Minibinder variants against the regulatory protein RecX from Bacteroidota

Target sequence: MPKQLTPEKALDRAQWLCSQSEKCISDIKLKLTQWGIEPNEKQRIIDSLIADGFINEDRFAQTYARDKARFSKWGPRKIEIALRAKRINTETIEKALSCIQNIMSSDNLFEILSKKAKTVRYKDVYDLKSKLLRFGVSRGFDYGEVLNATEKIITHK

Starting binder sequence: NKEQVNYKFEKLELYVSRRFKDNPEILEIAQRILEFFKKEMLKLVDELENSEDDEEKREKLERKIRETLRRLRRAIRRMLNQ

In silico complex, binder last:
């Protein structure tokens, strides 16, 4: 069983976690539950973390989106779904996605799909197109943009 | 980037202030440690931003940034165990 903490020790540990990397409310709520913190104390701790700037969901969402787009090569749909799963509100998600517009450029998508085309096995052009479309959409990119980039790749073959 | 470094150290400064408020000697040491690492981090990030056309230098700087963050984490942890 996870170690039970007093509210004071849980606050201290939560502050330490937030100082190490950005955190969202839902992730900290999960930790507080795991540490056995009662609901009323849980809310008090969350409110304190927000008031003091240890938690800022705009900062969290923007960092998350940038990291996933840059290092995991996720498209905006996949990032949005993940942020919604973390209970980030729609306005904050939209702001985070707009902040990474340059990483999500059509040139970046073309490069991602071009690299995939070099490694994927396929029997004909139609199979390649299908695999690139599925790959791009599964990474969270807009279908129309994936289709356009895929057509450019196919026409160069 | 510089903004992320500033936010990180703002949170760390608040944390050590509260954690060590009853231990002024430890608090002073922690604050000097944070000041040293903040200065080092801002310098490294600034150099990284000014070397966009040297991939080898950028990789070396990124490695130094990660090492500096690890040293910072370790230094503060030692103080938490006092």
């Amino acid at each position: 069983m996870p170690k039970q903490l007093t509210p004071e020790k849980a606050l201290d540990r939560a502050q330490w976690l937030c100082s190490q990397s950005e955190k969202c409310i839902s992730d900290i709520k999960l930790k507080l539950t795991q540490w056995g913190i009662e609901p009323n104390e849980k809310q008090r701790i969350i409110d304190s973390l927000i008031a003091d700037g240890f938690i800022n969901e705009d900062r969290f969402a923007q960092t998350y989106a940038r990291d996933k787009a840059r290092f995991s090569k996720w498209g905006p749909r996949k990032i949005e779904i993940a942020l919604r799963a973390k209970r980030i509100n729609t306005e904050t998600i939209e702001k985070a996605l707009s902040c990474i517009q340059n990483i999500m450029s059509s040139d970046n998508l073309f490069e991602i799909l071009s690299k995939k085309a070099k490694t994927v096995r396929y029997k004909d052009v139609y199979d390649l197109k299908s695999k690139l479309l599925r790959f791009g959409v599964s990474r969270g990119f807009d279908y129309g943009e994936v289709l356009n980039a895929t057509e450019k790749i196919i026409t160069h073959k | 980037n510089k903004e992320q470094v500033n936010y990180k150290f703002e949170k760390l400064e608040l944390y050590v202030s509260r954690r060590f408020k009853d231990n002024p000697e430890i608090l002073e040491i922690a604050q000097r440690i944070l000041e040293f690492f903040k200065k080092e981090m801002l310098k490294l990030v600034d150099e990284l931003e000014n070397s966009e056309d040297d991939e080898e230098k950028r990789e070396k700087l990124e490695r130094k940034i990660r090492e500096t963050l690890r040293r910072l984490r370790r230094a503060i942890r030692r103080m938490l165990n006092q």

All structures here are predicted, and every binding outcome is computed from their interfaces rather than measured.

With K11T and L80I in place, predicted binding falls relative to the starting design, which remains the parent. The binder's K11, on helix 1, hydrogen bonds to the backbone of target C18, forms a salt bridge with E22 and lies against C18, S19 and F54, close to the like charge of R59. Threonine, short and uncharged, keeps only the S19 and F54 contacts. On binder helix 3, I80 newly reaches target W16, but this apparently does not make up for the lost polar interactions.

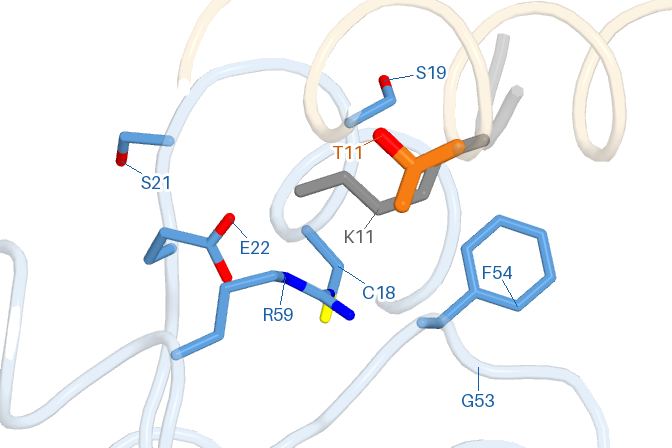
K11T near target C18, S19, E22 and F54, with the old side chain in gray, the new one in orange and target residues in blue. Here and below, any dashes link polar atoms that lie close in one sampled model; the description keeps to bonds found in a majority of the models.

Y7F and K11E, applied to this binder, are predicted to yield a much looser binder of RecX, and the model cannot place it reliably. The binder's Y7, which rests against target R59, loses only a hydroxyl. K11E reverses a charge, putting an acid where lysine pairs with target E22. That repulsion is the likelier cause, though neither mutation is tested alone.

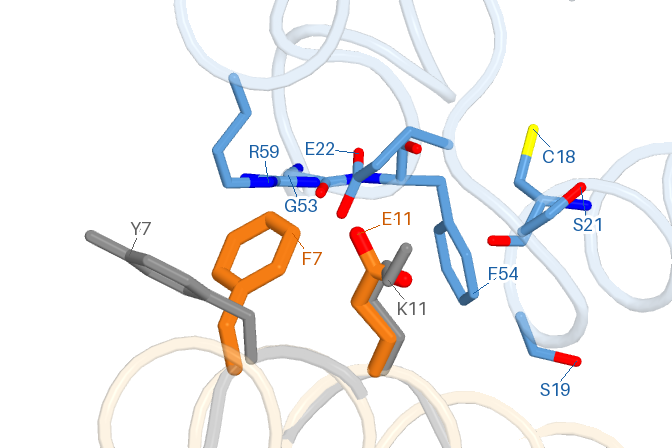
K11E and Y7F laid onto the parent's pose, near target C18, E22, F54 and R59.

Against the target, the Y15F, L80Q variant performs far worse than the parent in prediction, with no dependable bound structure. The binder's Y15 sits among target D12, Q15, W16 and F54 and hydrogen bonds to D12. Phenylalanine keeps the ring but cannot make that bond. Since binder L80 has no consistent contact to lose, the hydroxyl may be what matters, although a polar Q80 could also unsettle the binder.

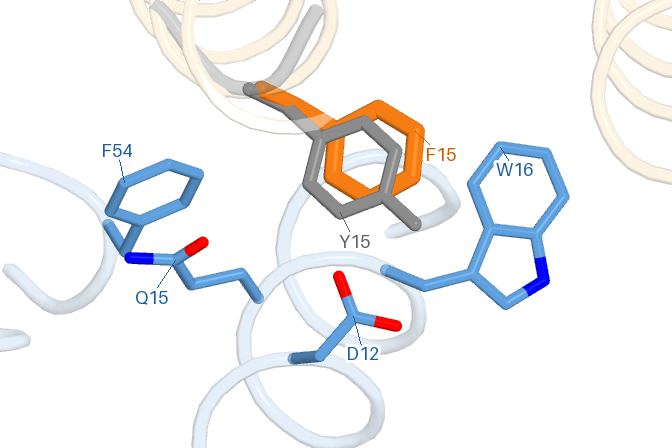
Y15F with target D12, Q15, W16 and F54.

With K8I and L80E in place, computed binding drops. The binder's K8 hydrogen bonds to the backbone of target S19 and Q20, whereas I8 only grazes S19, and E80 makes no lasting contact. The surrounding interface shifts too. Binder Y15 loses its bond to target D12 and its contact with F54, and binder R18 trades target D52 for D12. New contacts, from binder R73 to target Q20 and binder R77 to target W16, seem not to compensate.

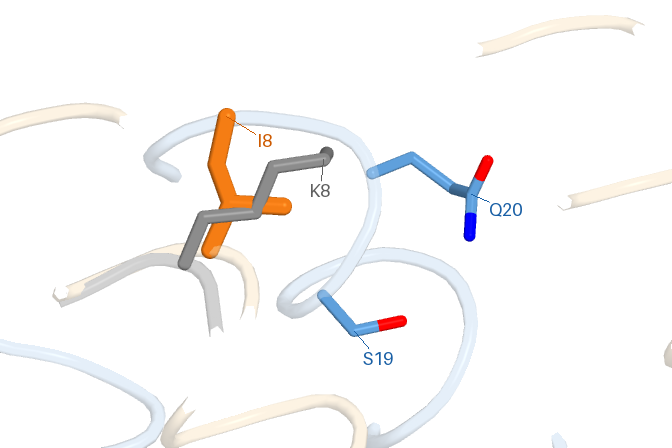
K8I beside target S19 and Q20.

R77N and L80W yield what is expected to be a far weaker binder, whose position on the target is uncertain. Both sites lie on binder helix 3, where R77 just brushes target W16 and L80 has no regular partner. The parent's contacts therefore do not explain the loss. A bulky tryptophan might crowd W16, or asparagine might weaken the helix.

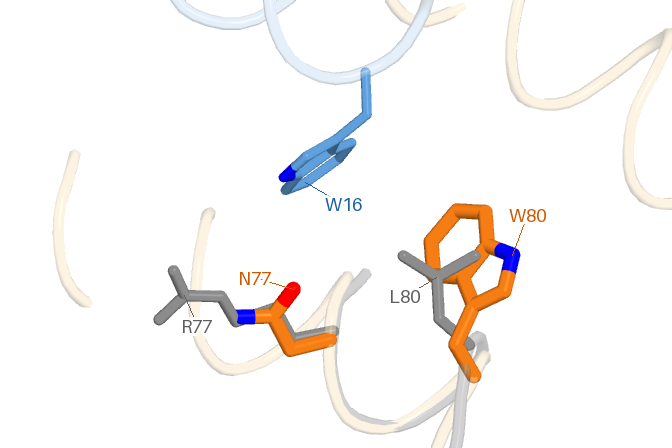
L80W and R77N near target W16.

The L14F, R19E variant fares much worse than the parent in the model, which finds no convincing complex. The binder's L14 lies against target D52 and F54, and its R19 forms a salt bridge with target D12. Glutamate at 19 would turn that attraction into repulsion, while phenylalanine at 14 may be too large for the space. Either could be responsible.

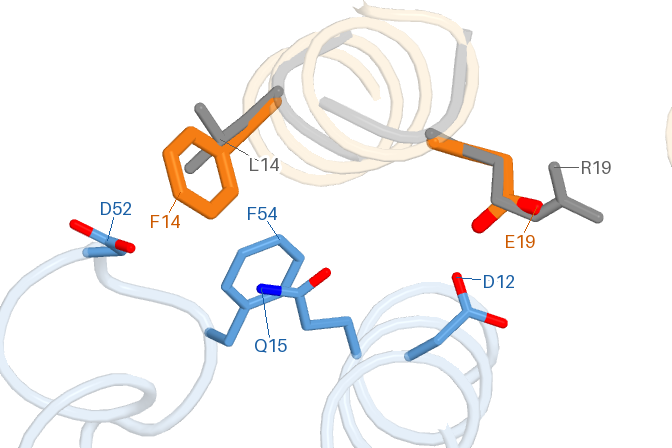
L14F and R19E laid onto the parent's pose, with target D12, Q15, D52 and F54.

With K11R and R73V in place, predicted binding falls sharply, and no trustworthy arrangement of the two chains emerges. Arginine preserves the charge at binder position 11, but its broad, flat tip may fit poorly where lysine reaches target C18 and E22. R73V shortens a helix 3 side chain that rests on target W16 and Q20. This variant alone cannot separate the two effects.

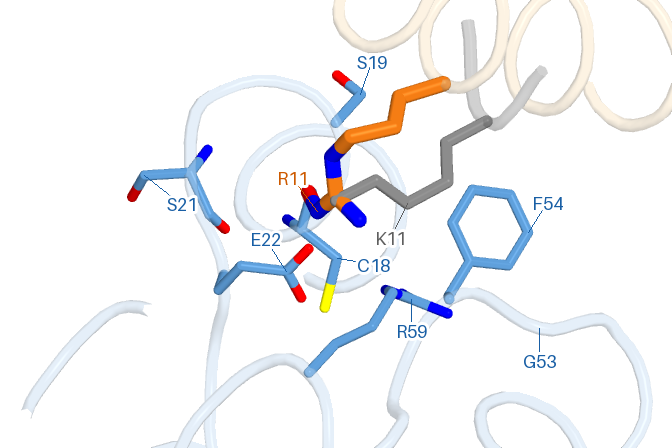
K11R among target C18, S19, E22, F54 and R59.

Q4R and K11R, applied to the parent, give a far looser binder in prediction, again without a reliable placement. The binder's Q4 hydrogen bonds to target R66, so an arginine here would face another positive charge. K11R has now accompanied a large loss with two different partners, which suggests that charge alone is not enough at position 11.

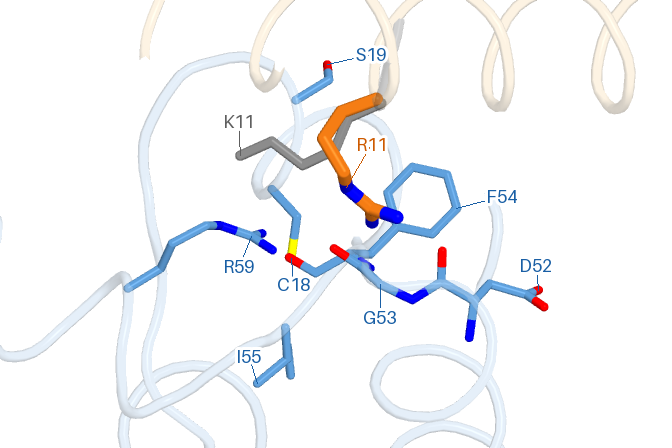
K11R laid onto the parent's pose, near target C18, S19, F54 and R59.

Against RecX, the Y7F, L14E variant is computed to perform far below the parent, and its binding mode is unresolved. F7 retains a ring that could lie on target R59. E14, however, replaces a hydrophobic side chain with an acid beside target D52 and F54. Repulsion from the aspartate and the cost of burying a charge against the aromatic ring are plausible causes.

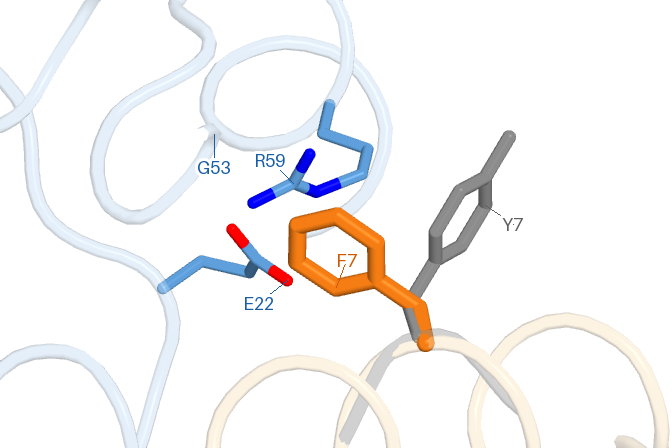
Y7F laid onto the parent's pose, with target E22, G53 and R59.

With Y7N alone, predicted binding stays about level, and the parent is kept. Asparagine lies against target R59 as tyrosine does, despite being much smaller. Binder position 7 thus seems not to need the ring or its hydroxyl, which points to K11E and L14E as the more damaging mutations in the Y7F variants.

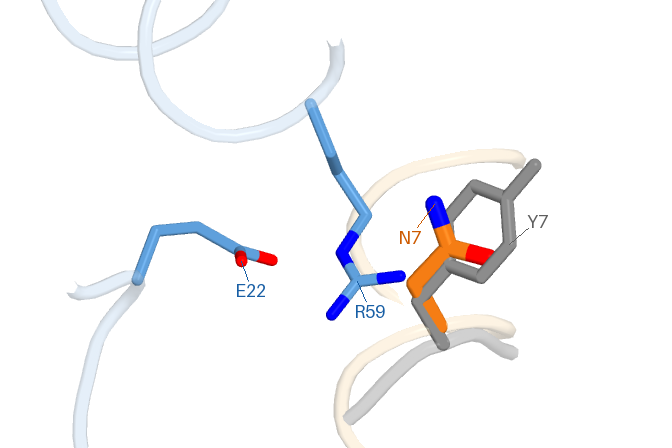
Y7N with target E22 and R59.

K8M and E55D yield a binder predicted to hold RecX more tightly, and this variant becomes the parent. M8 gives up the lysine's hydrogen bonds to the backbone of target S19 and Q20 and touches both only lightly, while binder R73 gains a hydrogen bond to Q20. Binder position 55, on helix 3, has no persistent target contact as either acid. The contacts do not clearly explain the gain, but the K8 bonds are evidently dispensable. Unbranched methionine may suit the site better than isoleucine, although the accompanying mutations differ.

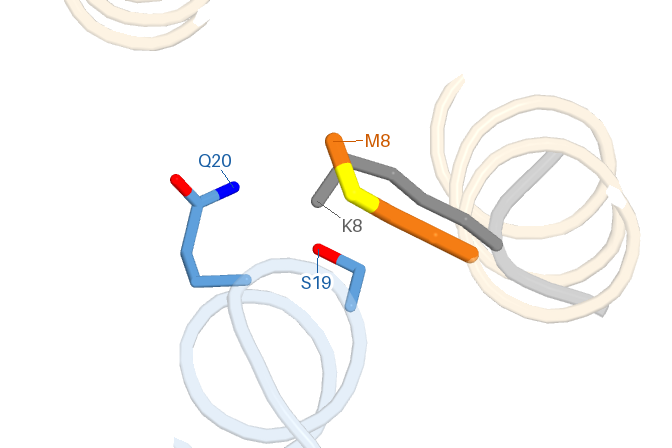
K8M beside target S19 and Q20.

The K11R, R19K variant performs far worse than the new parent in prediction, although both mutations conserve charge. Binder K19 still pairs with target D12. Binder R11 keeps the bond to the backbone of target C18, the salt bridge with E22 and the contact with S19, but no longer fits snugly against C18 and F54. That lost packing offers a possible reason why every K11R variant so far does badly, though R19K may contribute.

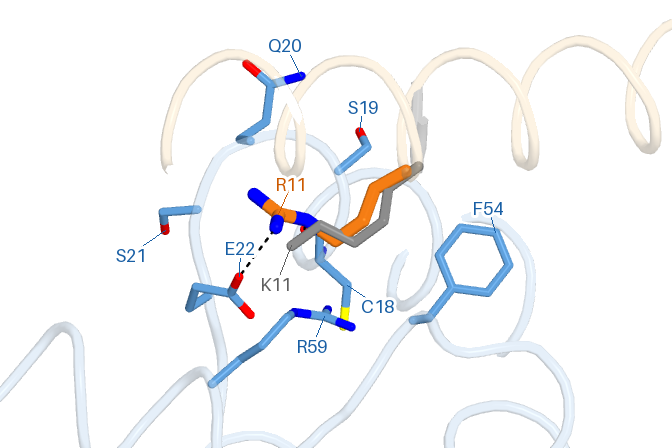
K11R with target C18, S19, E22, F54 and R59.

With L69H in place, computed binding rises, and the mutation is carried forward. On binder helix 3, L69 has no regular contact with the target, whereas histidine hydrogen bonds to target Q20. Binder R73 loses its own bond to Q20, and binder R77 settles against target W16. This single mutation accounts for the gain, probably by giving the polar Q20 a well-placed partner.

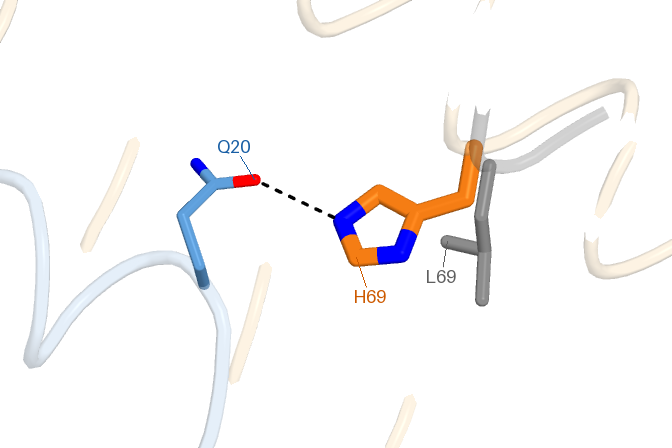
L69H next to target Q20.

L12M and R73V, applied to this parent, yield a tighter predicted binder, and both are kept. The binder's L12 touches only target S19, while the longer, flexible methionine also reaches W16 and Q20. V73 maintains the arginine's contacts with those two residues. Binder H69 now bonds to the backbone of Q20, binder E62 meets target F71, and binder R77 leaves W16. Better filling around W16 and Q20 may explain the gain, though the credit cannot be divided. Valine is tolerated here, adding to the suspicion that K11R drives the earlier K11R, R73V loss.

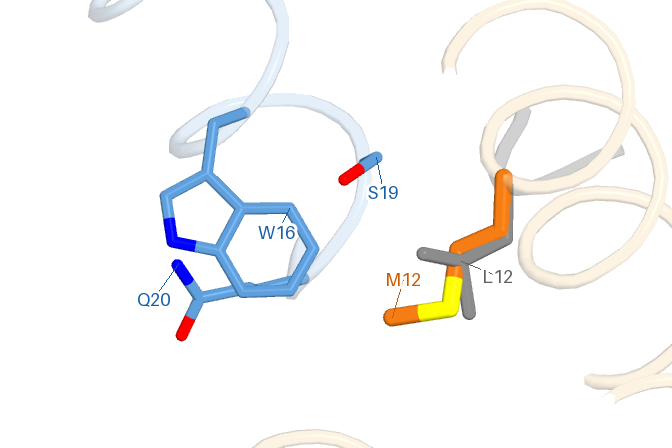
L12M with target W16, S19 and Q20.

Against the target, the Q4E, Y15E variant is predicted to do much worse than the parent, and the model settles on no credible complex. In this parent, binder Q4 hydrogen bonds to target T63, which glutamate might also manage. Y15E looks more disruptive, since it removes the ring that lies against target Q15, W16 and F54 and sets an acid beside D12. Both replacements of Y15 thus accompany large losses, each with a second mutation present.

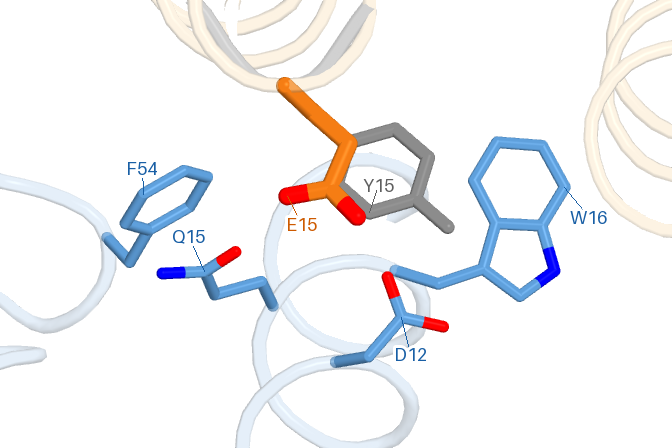
Y15E laid onto the parent's pose, with target D12, Q15, W16 and F54.

With M12F and I76F in place, modelled binding declines. Binder F12 still meets target W16 and S19 but misses Q20, and the neighboring binder K11 loses its contact with S19. On helix 3, F76 lies against target W16 as isoleucine does. The two rigid rings reach no new partners and may fit this surface less closely than the aliphatic side chains they replace.

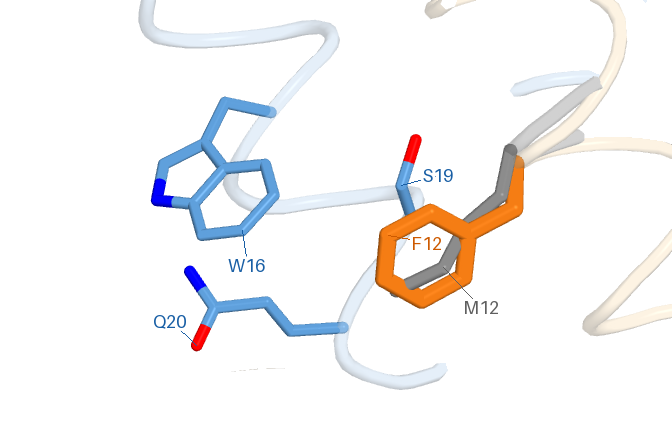
M12F near target W16, S19 and Q20.

R19Q and H69Y yield a much looser binder in prediction. Binder Q19 still hydrogen bonds to target D12, but the salt bridge is gone. Binder Y69 loses the histidine's bond to the backbone of target Q20 and only skims that residue. Binder M12 and V73 also lose Q20, and binder E62 leaves target F71. The larger ring may push this part of the interface apart, while the lost charge weakens the hold on D12.

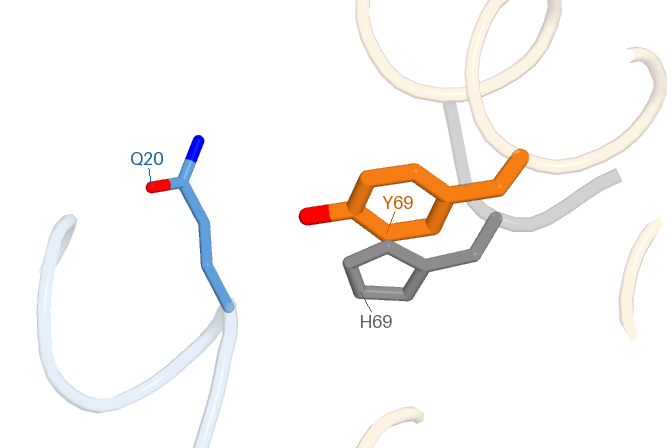
H69Y beside target Q20.

The best design overall is the L12M, R73V variant, which also carries K8M, E55D and L69H. It is predicted to bind far better than the starting design, and its interface is modelled with confidence.

Final binder sequence: NKEQVNYMFEKMELYVSRRFKDNPEILEIAQRILEFFKKEMLKLVDELENSEDDDEKREKLERKIRETHRRLVRAIRRMLNQ

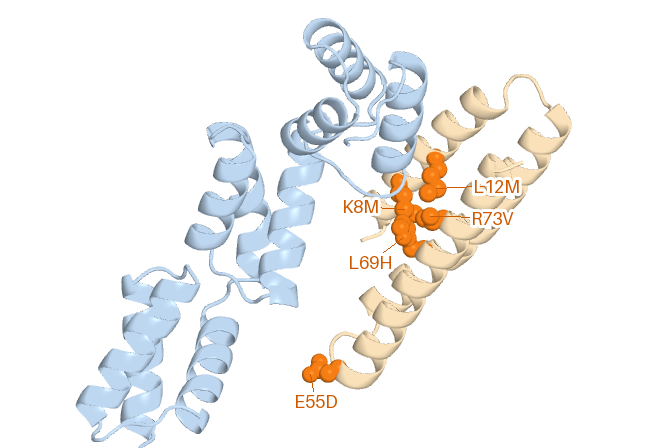
The final complex, with the target in pale blue, the binder in pale orange and the side chains that differ from the start as orange spheres.

For this target, the predictions favor a binder whose helix 1 carries most of the interface. They favor lysine at 11, reaching target E22 and the C18 backbone while lying against F54, and tyrosine at 15, with its ring against W16 and F54 and its hydroxyl toward D12. Leucine at 14 also covers target F54, and arginines at 18 and 19 pair with target D52 and D12. Position 7 accepts a smaller polar residue, and position 8 needs no charge.

Around target W16 and Q20, the predictions favor methionine at binder position 12 and, on helix 3, histidine at 69 as a hydrogen-bonding partner, with V73, I76 and L80 against the tryptophan. They disfavor acids at binder positions 11, 14, 15 and 19, arginine in place of K11, and larger aromatic side chains at 12, 14, 69, 76 and 80. Most of these preferences are inferred from paired mutations, and only the gain from L69H and the tolerance of Y7N rest on single changes.